The target is a DNA ligase from Vibrio, an enzyme of the family that seals breaks in the DNA backbone; the chain shown may be only one domain of it. The binder is a nanobody, numbered sequentially along the chain.

Target sequence: MSQNQCPACHGELEWDGQYYCSECATHYRKVAYCPDCQTELERLQACGAVSYFCPQCSEQKSKRHPELRLVFQPVEDHLG

Starting binder sequence: EVQLVESGGGLVQAGGSLRLSCVASGIPISNNMMAWYRQPPGNERDWVATIGPSSIRYADSVKGRFTVSRDNAKNTLYLQMNSLEPEDTATYYCWDEDDEIWGQGTLVTVSS

The predicted pose of the binder on its target:
Amino acid sequence: MSQNQCPACHGELEWDGQYYCSECATHYRKVAYCPDCQTELERLQACGAVSYFCPQCSEQKSKRHPELRLVFQPVEDHLG
Amino acid sequence: EVQLVESGGGLVQAGGSLRLSCVASGIPISNNMMAWYRQPPGNERDWVATIGPSSIRYADSVKGRFTVSRDNAKNTLYLQMNSLEPEDTATYYCWDEDDEIWGQGTLVTVSS
């Protein structure tokens, strides 16, 4: 399910090479946290697909886990 | 198994048009955030266009010439490319943000 929402205004995040909210004029990165221990998950890419790995649990975690937390954090835009 | 397969690339003269297709299998794409990227020879992949659930965005270099769309019945993403220029020569890739997967690419060569 595509539920990419701006954390500030709750509008749909767009994509211009990064996650972007046109209302807030802000770029974001997507961070996932382990459903069991809340450690930031690492993204593993294999065979053209991405999975999540928790380094603390030493396990892969499903992207579809109901308690997986996805957080959008602002990315500092480089001025000049 | 989830898979994206691009097609429609080829050799075309400058000023010409092509329509690229990206067929998705194993997942529906109707509400996904999908994008086209392109990789010119010897360069990094560059973002081209994005279609989201309710938004569409284009890179400045293609705006007005390229149109992204999708056909939900065929589970297919399209890129209509008009007024092609030699600098549009690249391998074009389809990307699904929701599933974070890429297609294999389809080569577009624009001759002058």
């Amino acid at each position: 399910m595509s539920q990419n929402q701006c954390p500030a205004c709750h509008g749909e995040l767009e994509w211009d090479g990064q996650y972007y909210c046109s209302e807030c004029a802000t770029h974001y990165r997507k961070v996932a946290y382990c459903p069991d221990c809340q450690t930031e998950l690492e993204r593993l890419q294999a065979c053209g697909a991405v999975s999540y790995f928790c380094p603390q649990c030493s396990e892969q975690k499903s992207k579809r886990h109901p308690e997986l937390r996805l957080v959008f954090q602002p990315v500092e835009d480089h001025l000049g | 198994e989830v898979q994206l397969v691009e097609s429609g690339g080829g050799l075309v003269q400058a000023g010409g048009s092509l329509r690229l297709s990206c067929v998705a299998s194993g997942i529906p794409i109707s509400n996904n955030m999908m994008a086209w990227y392109r990789q010119p020879p010897g360069n990094e992949r560059d973002w081209v266009a994005t279609i989201g659930p309710s938004s569409i965005r284009y890179a400045d270099s293609v705006k007005g010439r390229f149109t992204v769309s999708r056909d939900n019945a065929k589970n297919t993403l399209y890129l209509q490319m008009n007024s092609l220029e030699p600098e549009d020569t690249a391998t074009y890739y389809c990307w699904d943000e929701d599933d974070e997967i890429w297609g294999q690419g389809t080569l577009v060569t624009v001759s002058s």

The site on the target combines strands and loops. Around Trp15 lies an acidic stretch that includes Glu12 and Glu14. Elsewhere the surface is basic, with Lys30, Arg43, Lys63 and Arg64. The starting binder meets the two regions with different loops. In CDR2, Ser54 and Ser55 hydrogen-bond to Glu12, Arg57 forms a salt bridge with Glu14, and Thr50 joins the framework residues Tyr37 and Trp47 against Trp15. In CDR3, Glu97 pairs with Lys30, Asp99 with Arg64, and Glu100 with both Lys30 and Arg43.

All structures and effects described here are what a prediction model expects, not measurements, and real binding may differ.

**Variant 1: Asn31 to His and Asp98 to Glu**

This variant carries Asn31 to His in CDR1 and Asp98 to Glu in CDR3. Of the two, the parent sequence (here the starting binder) and the variant, neither is the better predicted binder. Residue 31 has no steady target contact with either side chain. Asp98 only grazes the target's Met1 and Ser2, and Glu98 grazes Ser2 alone. The second substitution keeps the negative charge at a spot with little contact, which probably explains why so little changes. The parent sequence stays as it is.

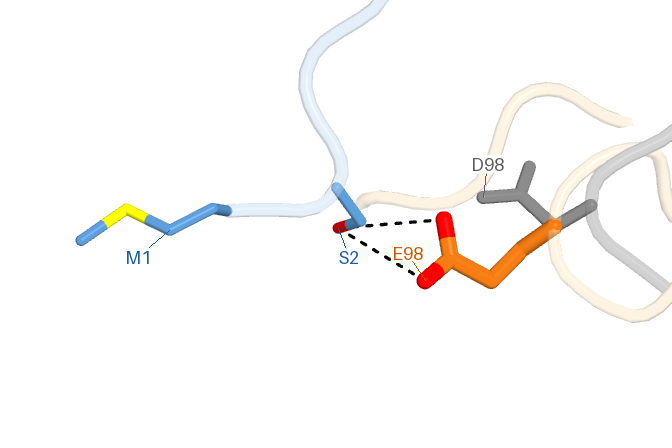
Asp98 to Glu, with the old side chain in gray, the new one in orange and the target's Met1 and Ser2 in blue. Each close-up shows one of several predicted models, with close polar atoms joined by dashes; the text goes by what most predictions agree on, which may be fewer bonds.

**Variant 2: Glu97 to Gln and Glu100 to Gln**

Two CDR3 acids become their neutral amides: Glu97 to Gln and Glu100 to Gln. For the binder carrying both, association with the target is predicted to be strongly disfavored relative to the parent sequence. In the parent, Glu97 hydrogen-bonds to Asn4 and Tyr19 and forms a salt bridge with Lys30, while Glu100 forms salt bridges with Lys30 and Arg43 and packs against Val50. The model no longer places either glutamine with confidence. Glutamine is close to glutamate in size but has no charge, so the likely reason is the loss of charge pairing with the basic target residues. The pair does not show which position matters more. The parent sequence is kept.

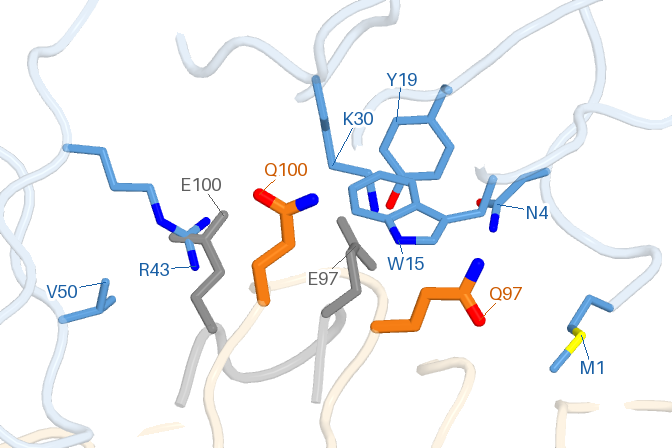
Glu97 to Gln and Glu100 to Gln, shown with the target's Asn4, Tyr19, Lys30, Arg43 and Val50.

**Variant 3: Gly52 to Glu**

A single CDR2 substitution, Gly52 to Glu, puts a large acid where the parent has no side chain. Its standing against the parent sequence is poor: it is predicted to underperform by a wide margin. Gly52 makes only slight contact with the target's Glu12, and the model finds no reliable position for Glu52. A plausible reason is that the new negative charge, with its added bulk, is unwelcome beside a target stretch that is itself acidic. The parent sequence carries on unchanged.

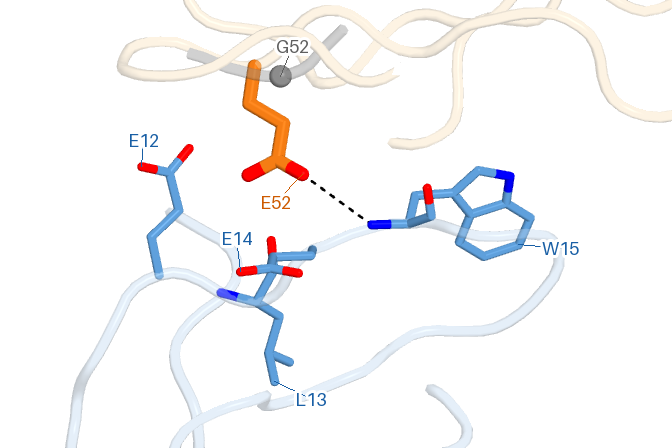
Gly52 to Glu, shown with the target's Glu12, Leu13, Glu14 and Trp15.

**Variant 4: Glu97 to Thr and Glu100 to Trp**

The same two CDR3 positions change again, now Glu97 to Thr and Glu100 to Trp. In this variant the binder's hold on the target is predicted to be much weaker. The parent's contacts with Asn4, Tyr19, Lys30, Arg43 and Val50 are replaced by side chains whose placement the model cannot settle. Threonine is small and tryptophan large, yet neither carries a charge, so the lost pairing with Lys30 and Arg43 is again the likeliest explanation. The two effects cannot be separated here either. The parent sequence remains.

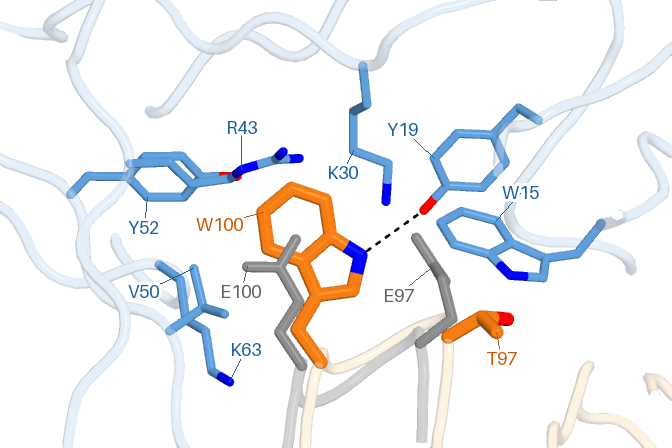
Glu97 to Thr and Glu100 to Trp, shown with the target's Tyr19, Lys30, Arg43 and Val50.

**Variant 5: Asp98 to Ile and Ile101 to Gln**

Both substitutions sit in CDR3: Asp98 to Ile and Ile101 to Gln. Their outcome for engagement of the target is a predicted improvement. Asp98 touches Met1 and Ser2 only lightly, whereas the backbone of Ile98 hydrogen-bonds to Lys63. Residue 101 packs against Ala49 before and after. Nearby, Asp99 trades its backbone hydrogen bond to Lys63 for one with the backbone of Val50, and the salt bridge from Glu100 to Lys30 gives way to one with Lys63. These shifts suggest a resettled loop, but they do not say which substitution helps. Both are carried forward, and this variant becomes the parent sequence.

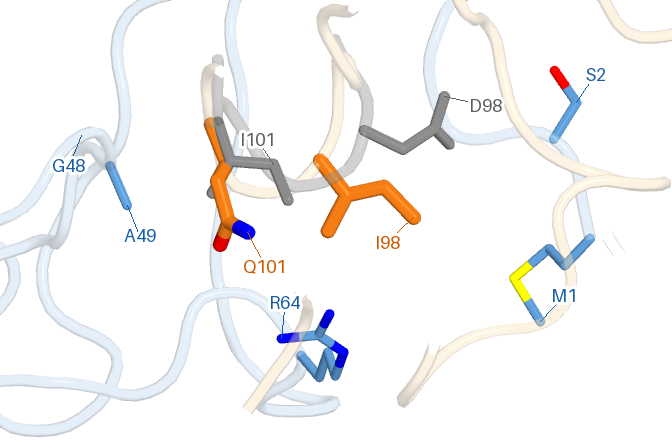
Asp98 to Ile and Ile101 to Gln, shown with the target's Met1, Ser2, Gly48, Ala49 and Arg64.

**Variant 6: Arg57 to Gln and Glu97 to Leu**

One charged residue is replaced in each of two loops: Arg57 to Gln in CDR2 and Glu97 to Leu in CDR3. Judged against the parent sequence, the pair confers greatly diminished predicted binding. Gln57 still packs against Glu14, and its side chain hydrogen-bonds to the backbone of Trp15, but the salt bridge with Glu14 and the packing on Tyr20 are gone. Leu97 packs on Trp15 and Tyr19, and its backbone hydrogen-bonds to Tyr19 and Lys30, yet it cannot pair with the charge of Lys30. New contacts form, so the loss probably reflects the missing charge pairs, one or both. Neither substitution is kept.

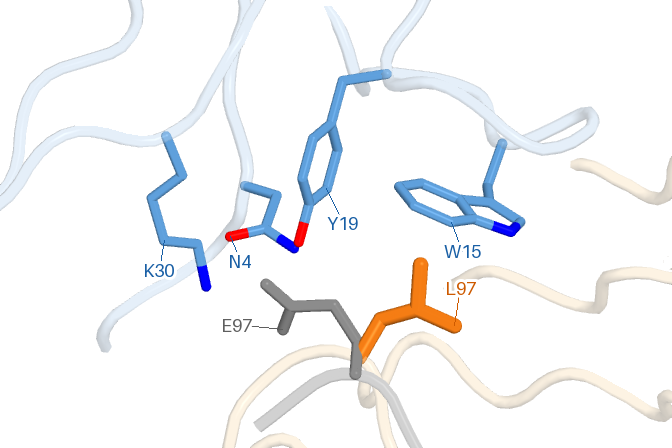
Glu97 to Leu, shown with the target's Asn4, Trp15, Tyr19 and Lys30.

**Variant 7: Asp99 to Met and Gln101 to Asn**

In CDR3, Asp99 becomes Met and Gln101 becomes Asn. Of the parent sequence and this variant, neither is predicted to bind better. Asp99 loses its salt bridge with Arg64 and its backbone hydrogen bond with Val50; Met99 instead packs on Lys63, and its backbone hydrogen-bonds to that residue. Asn101, shorter than glutamine, makes only light contact with Gly48 and Ala49. The new contacts at Lys63 may offset what is lost at Arg64. The parent sequence stands.

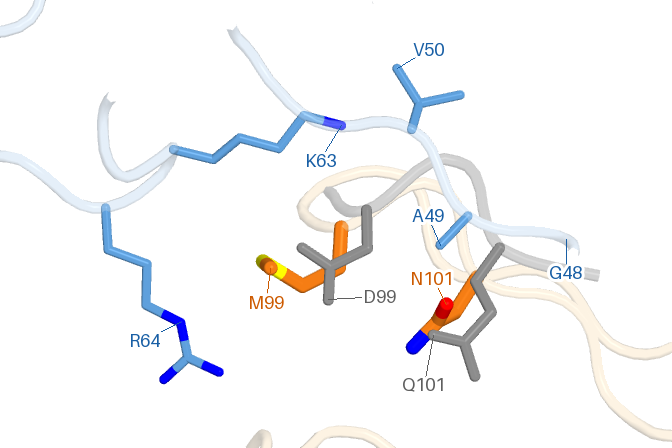
Asp99 to Met and Gln101 to Asn, shown with the target's Gly48, Ala49, Val50, Lys63 and Arg64.

**Variant 8: Gln101 to Tyr**

Here Gln101, near the end of CDR3, becomes Tyr. For the binder carrying it, association with the target is predicted to be on par with the parent sequence. Gln101 packs against Ala49; Tyr101 covers Gly48 as well. The larger aromatic ring gains a little surface, but against such small neighbors the extra contact seems to be worth little. The parent sequence is unchanged.

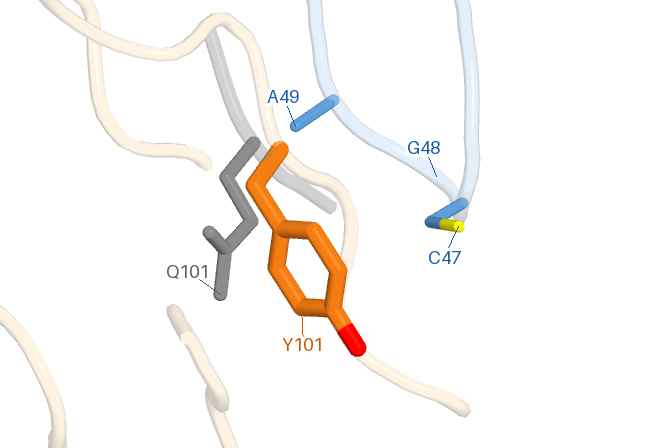
Gln101 to Tyr, shown with the target's Cys47, Gly48 and Ala49.

**Variant 9: Asn32 to Asp and Ser55 to Arg**

This variant adds a charge to each of two loops: Asn32 to Asp in CDR1 and Ser55 to Arg in CDR2. Its standing against the parent sequence is favorable, and it is predicted to outperform. Asn32 has no steady contact, while Asp32 forms a salt bridge with Arg64. Ser55 hydrogen-bonds to Glu12 and packs on Glu14; Arg55 forms salt bridges with Glu14 and Glu23, hydrogen-bonds to Ser22 and keeps a backbone hydrogen bond to Glu12. Asp96 also gains a salt bridge with Arg64. Each new charge faces its opposite on the target, which probably accounts for the gain, though the share of each is unknown. Both substitutions enter the new parent sequence.

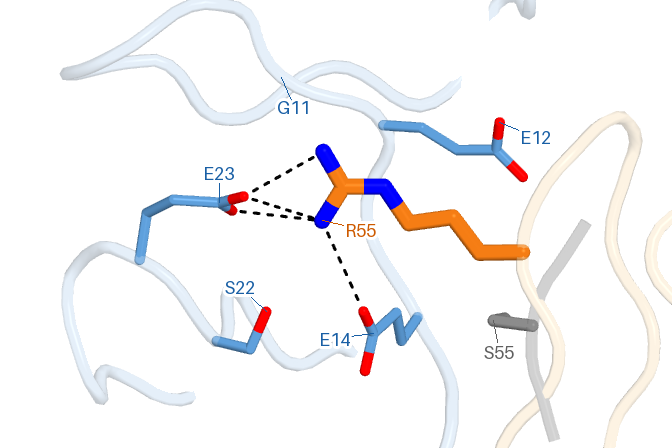
Ser55 to Arg, shown with the target's Gly11, Glu12, Glu14, Ser22 and Glu23.

**Variant 10: Thr50 to Phe and Ser54 to Phe**

Two small polar CDR2 residues become aromatic: Thr50 to Phe and Ser54 to Phe. In this variant the binder's predicted hold on the target is essentially unchanged. Phe50 gives up the side-chain hydrogen bond to the backbone of Trp15 but packs on both Glu14 and Trp15. Phe54 loses the side-chain hydrogen bond to Glu12 and keeps the backbone one. Added packing may compensate for the lost polar contacts. The parent sequence is retained.

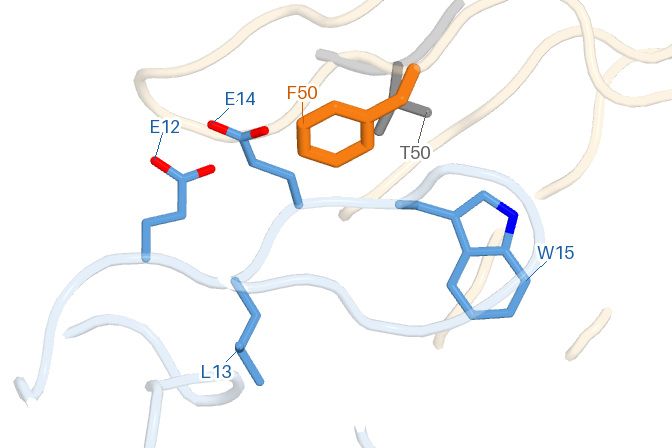
Thr50 to Phe, shown with the target's Glu12, Leu13, Glu14 and Trp15.

**Variant 11: Ile98 to Leu and Asp99 to Glu**

Two neighboring CDR3 residues change conservatively: Ile98 to Leu and Asp99 to Glu. The outcome for engagement of the target is a predicted loss. Ile98 packs on Arg64 and its backbone hydrogen-bonds to Lys63; Leu98 only brushes Lys63. Glu99 keeps the salt bridge with Arg64 and adds a backbone hydrogen bond to Lys63, but Asp96 loses its own salt bridge with Arg64. Charge is preserved at position 99, so the small changes in side-chain shape may be what disturbs the loop. Which one is responsible stays open, and neither is adopted.

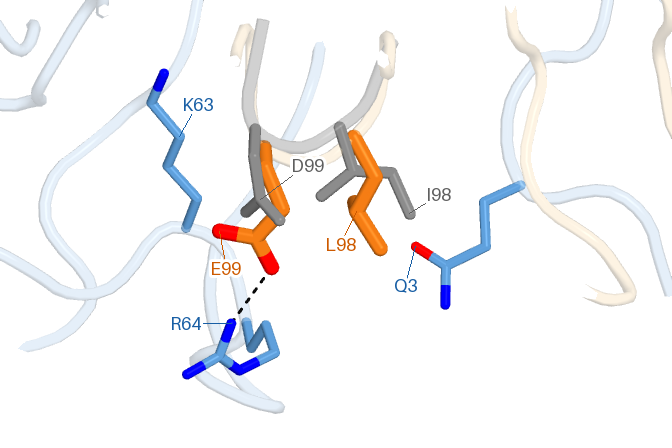
Ile98 to Leu and Asp99 to Glu, shown with the target's Gln3, Lys63 and Arg64.

**Variant 12: Arg55 to Thr and Ile98 to Asn**

Arg55 in CDR2 becomes Thr, and Ile98 in CDR3 becomes Asn. Judged against the parent sequence, the pair confers greatly diminished predicted binding. Thr55 still packs on Glu12 and Glu14 and hydrogen-bonds to Glu12, but the salt bridges with Glu14 and Glu23 disappear. Asn98 makes only faint contact with Arg64, and Asp32 and Asp96 both lose their salt bridges with that residue. The broad loss of charge pairing is the likely cause, although the two substitutions cannot be told apart. The parent sequence holds.

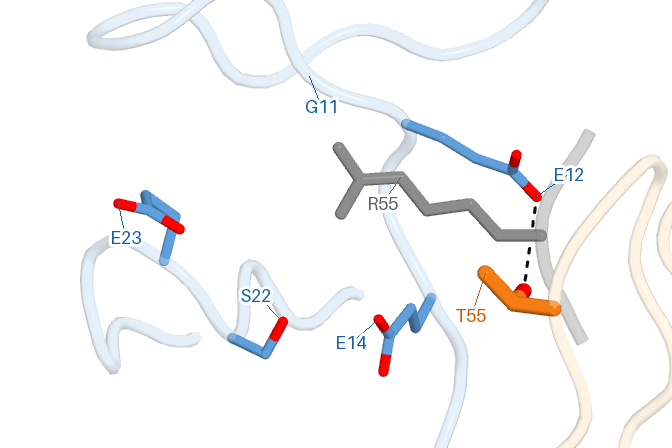
Arg55 to Thr, shown with the target's Gly11, Glu12, Glu14, Ser22 and Glu23.

**Variant 13: Thr50 to Phe**

Thr50 to Phe now appears alone. Of the parent sequence and this variant, neither is predicted to be the better binder. As before, Phe50 exchanges a hydrogen bond to the backbone of Trp15 for packing on Glu14 and Trp15. Trp47 also loses its hydrogen bond to the backbone of Trp15. An aromatic ring beside Trp15 is a reasonable fit, and its packing may balance the lost hydrogen bonds. The parent sequence does not change.

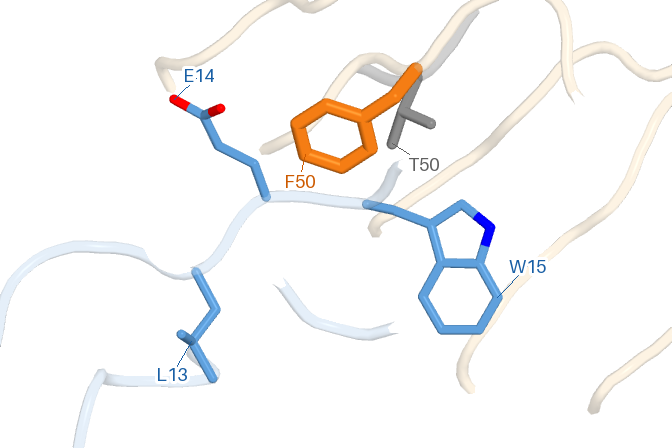
Thr50 to Phe, shown with the target's Leu13, Glu14 and Trp15.

**Variant 14: Asn31 to His**

Asn31 to His in CDR1 is tested here without a partner. For the binder carrying it, association with the target is predicted to be favored over the parent sequence. Neither asparagine nor histidine at this position has a steady contact with the target, so the contacts do not explain the gain. The same substitution, paired with Asp98 to Glu in the starting binder, made no clear difference, which suggests that its value depends on the surrounding sequence. His31 is carried forward in a new parent sequence.

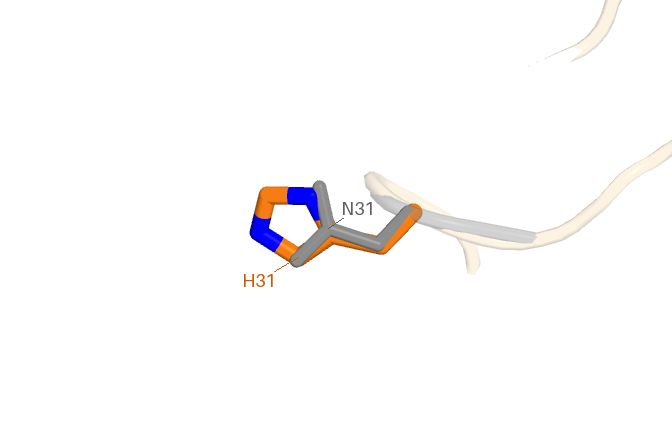
Asn31 to His, with no target residue close enough to be drawn.

**Variant 15: Ile27 to Leu and Arg57 to Tyr**

Ile27 in CDR1 becomes Leu, and Arg57 in CDR2 becomes Tyr. The variant's standing against the parent sequence is low: it is predicted to underperform severely. Leu27 packs on Arg64 just as Ile27 does. Tyr57 packs on Glu14 and Trp15 and hydrogen-bonds to the backbone of Trp15, but it loses the salt bridge with Glu14 and the packing on Tyr20. Since contact at position 27 is preserved, the missing positive charge at position 57 is the likelier cause, though the pairing leaves some doubt. The parent sequence is kept.

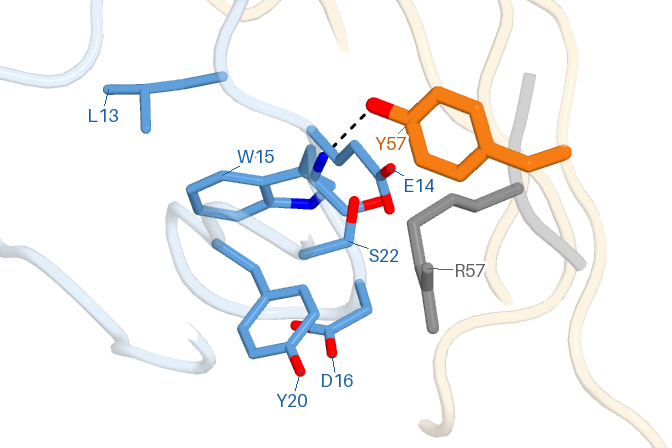
Arg57 to Tyr, shown with the target's Glu14, Trp15 and Tyr20.

**Variant 16: Pro53 to Thr and Ile98 to Pro**

Pro53 in CDR2 becomes Thr, and Ile98 in CDR3 becomes Pro. In this variant the binder's hold on the target is predicted to be about the same. Thr53 replaces packing on Glu12 with a backbone hydrogen bond to it. Pro98 still packs on Arg64 but no longer on Lys63. Arg55 loses its salt bridge with Glu23 yet keeps the one with Glu14. That surviving charge pair may help explain why the changes cost little. The parent sequence stays in place.

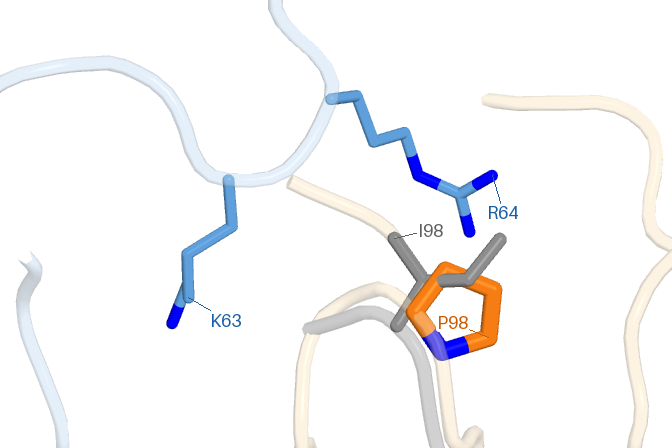
Ile98 to Pro, shown with the target's Lys63 and Arg64.

**The best design**

The best design overall is the parent sequence established by Asn31 to His. Relative to the starting binder it also carries Asn32 to Asp, Ser55 to Arg, Asp98 to Ile and Ile101 to Gln, and it is predicted to be far better than that start.

Final binder sequence: EVQLVESGGGLVQAGGSLRLSCVASGIPISHDMMAWYRQPPGNERDWVATIGPSRIRYADSVKGRFTVSRDNAKNTLYLQMNSLEPEDTATYYCWDEIDEQWGQGTLVTVSS

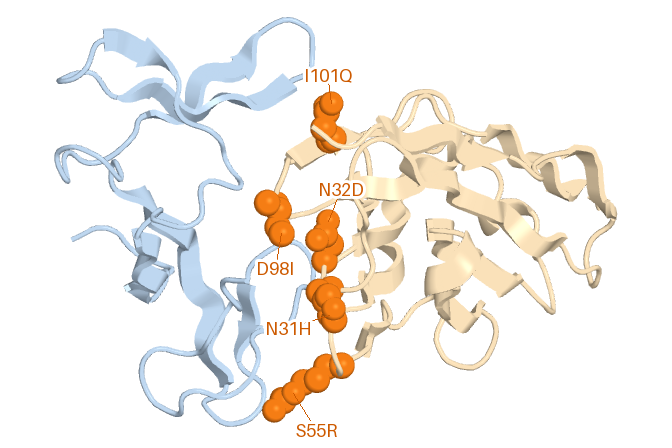
The whole final complex, with the target in pale blue, the binder in pale orange and the side chains that differ from the start as orange spheres.

**What this target wants from a binder**

The predictions favor a binder that matches charge to charge on both sides of Trp15. Toward the acidic stretch, CDR2 should present positive side chains. Arg57 pairs with Glu14, and both variants that replace it fall far behind, though each carries a second substitution. Arg55 reaches Glu14 and Glu23; gaining it accompanies an improvement and losing it a large decline, again in paired changes. Position 52 is best left as glycine, since a glutamate there is strongly disfavored.

Toward the basic region, CDR3 should present acids. Replacing Glu97 with Gln, Thr or Leu, or Glu100 with Gln or Trp, always accompanies a large predicted loss, although neither position is tested alone. Asp32 and Asp96 add pairing with Arg64. Asp99 does too, but Met is tolerated there alongside a change at position 101, so this acid looks less essential.

Position 98 favors isoleucine over the original aspartate, with the caveat that the evidence comes from paired changes. Leucine and asparagine appear in weaker variants, while proline appears in one that holds level.

Other positions are forgiving. Position 50 accepts threonine or phenylalanine against Trp15, and position 101 accepts glutamine or tyrosine, with asparagine also tolerated in a pair. His31 helps in the later sequence for reasons the contacts do not reveal.

The main thing to avoid is trading a charged residue that faces an opposite charge for a neutral one, even when the replacement packs well or forms new hydrogen bonds.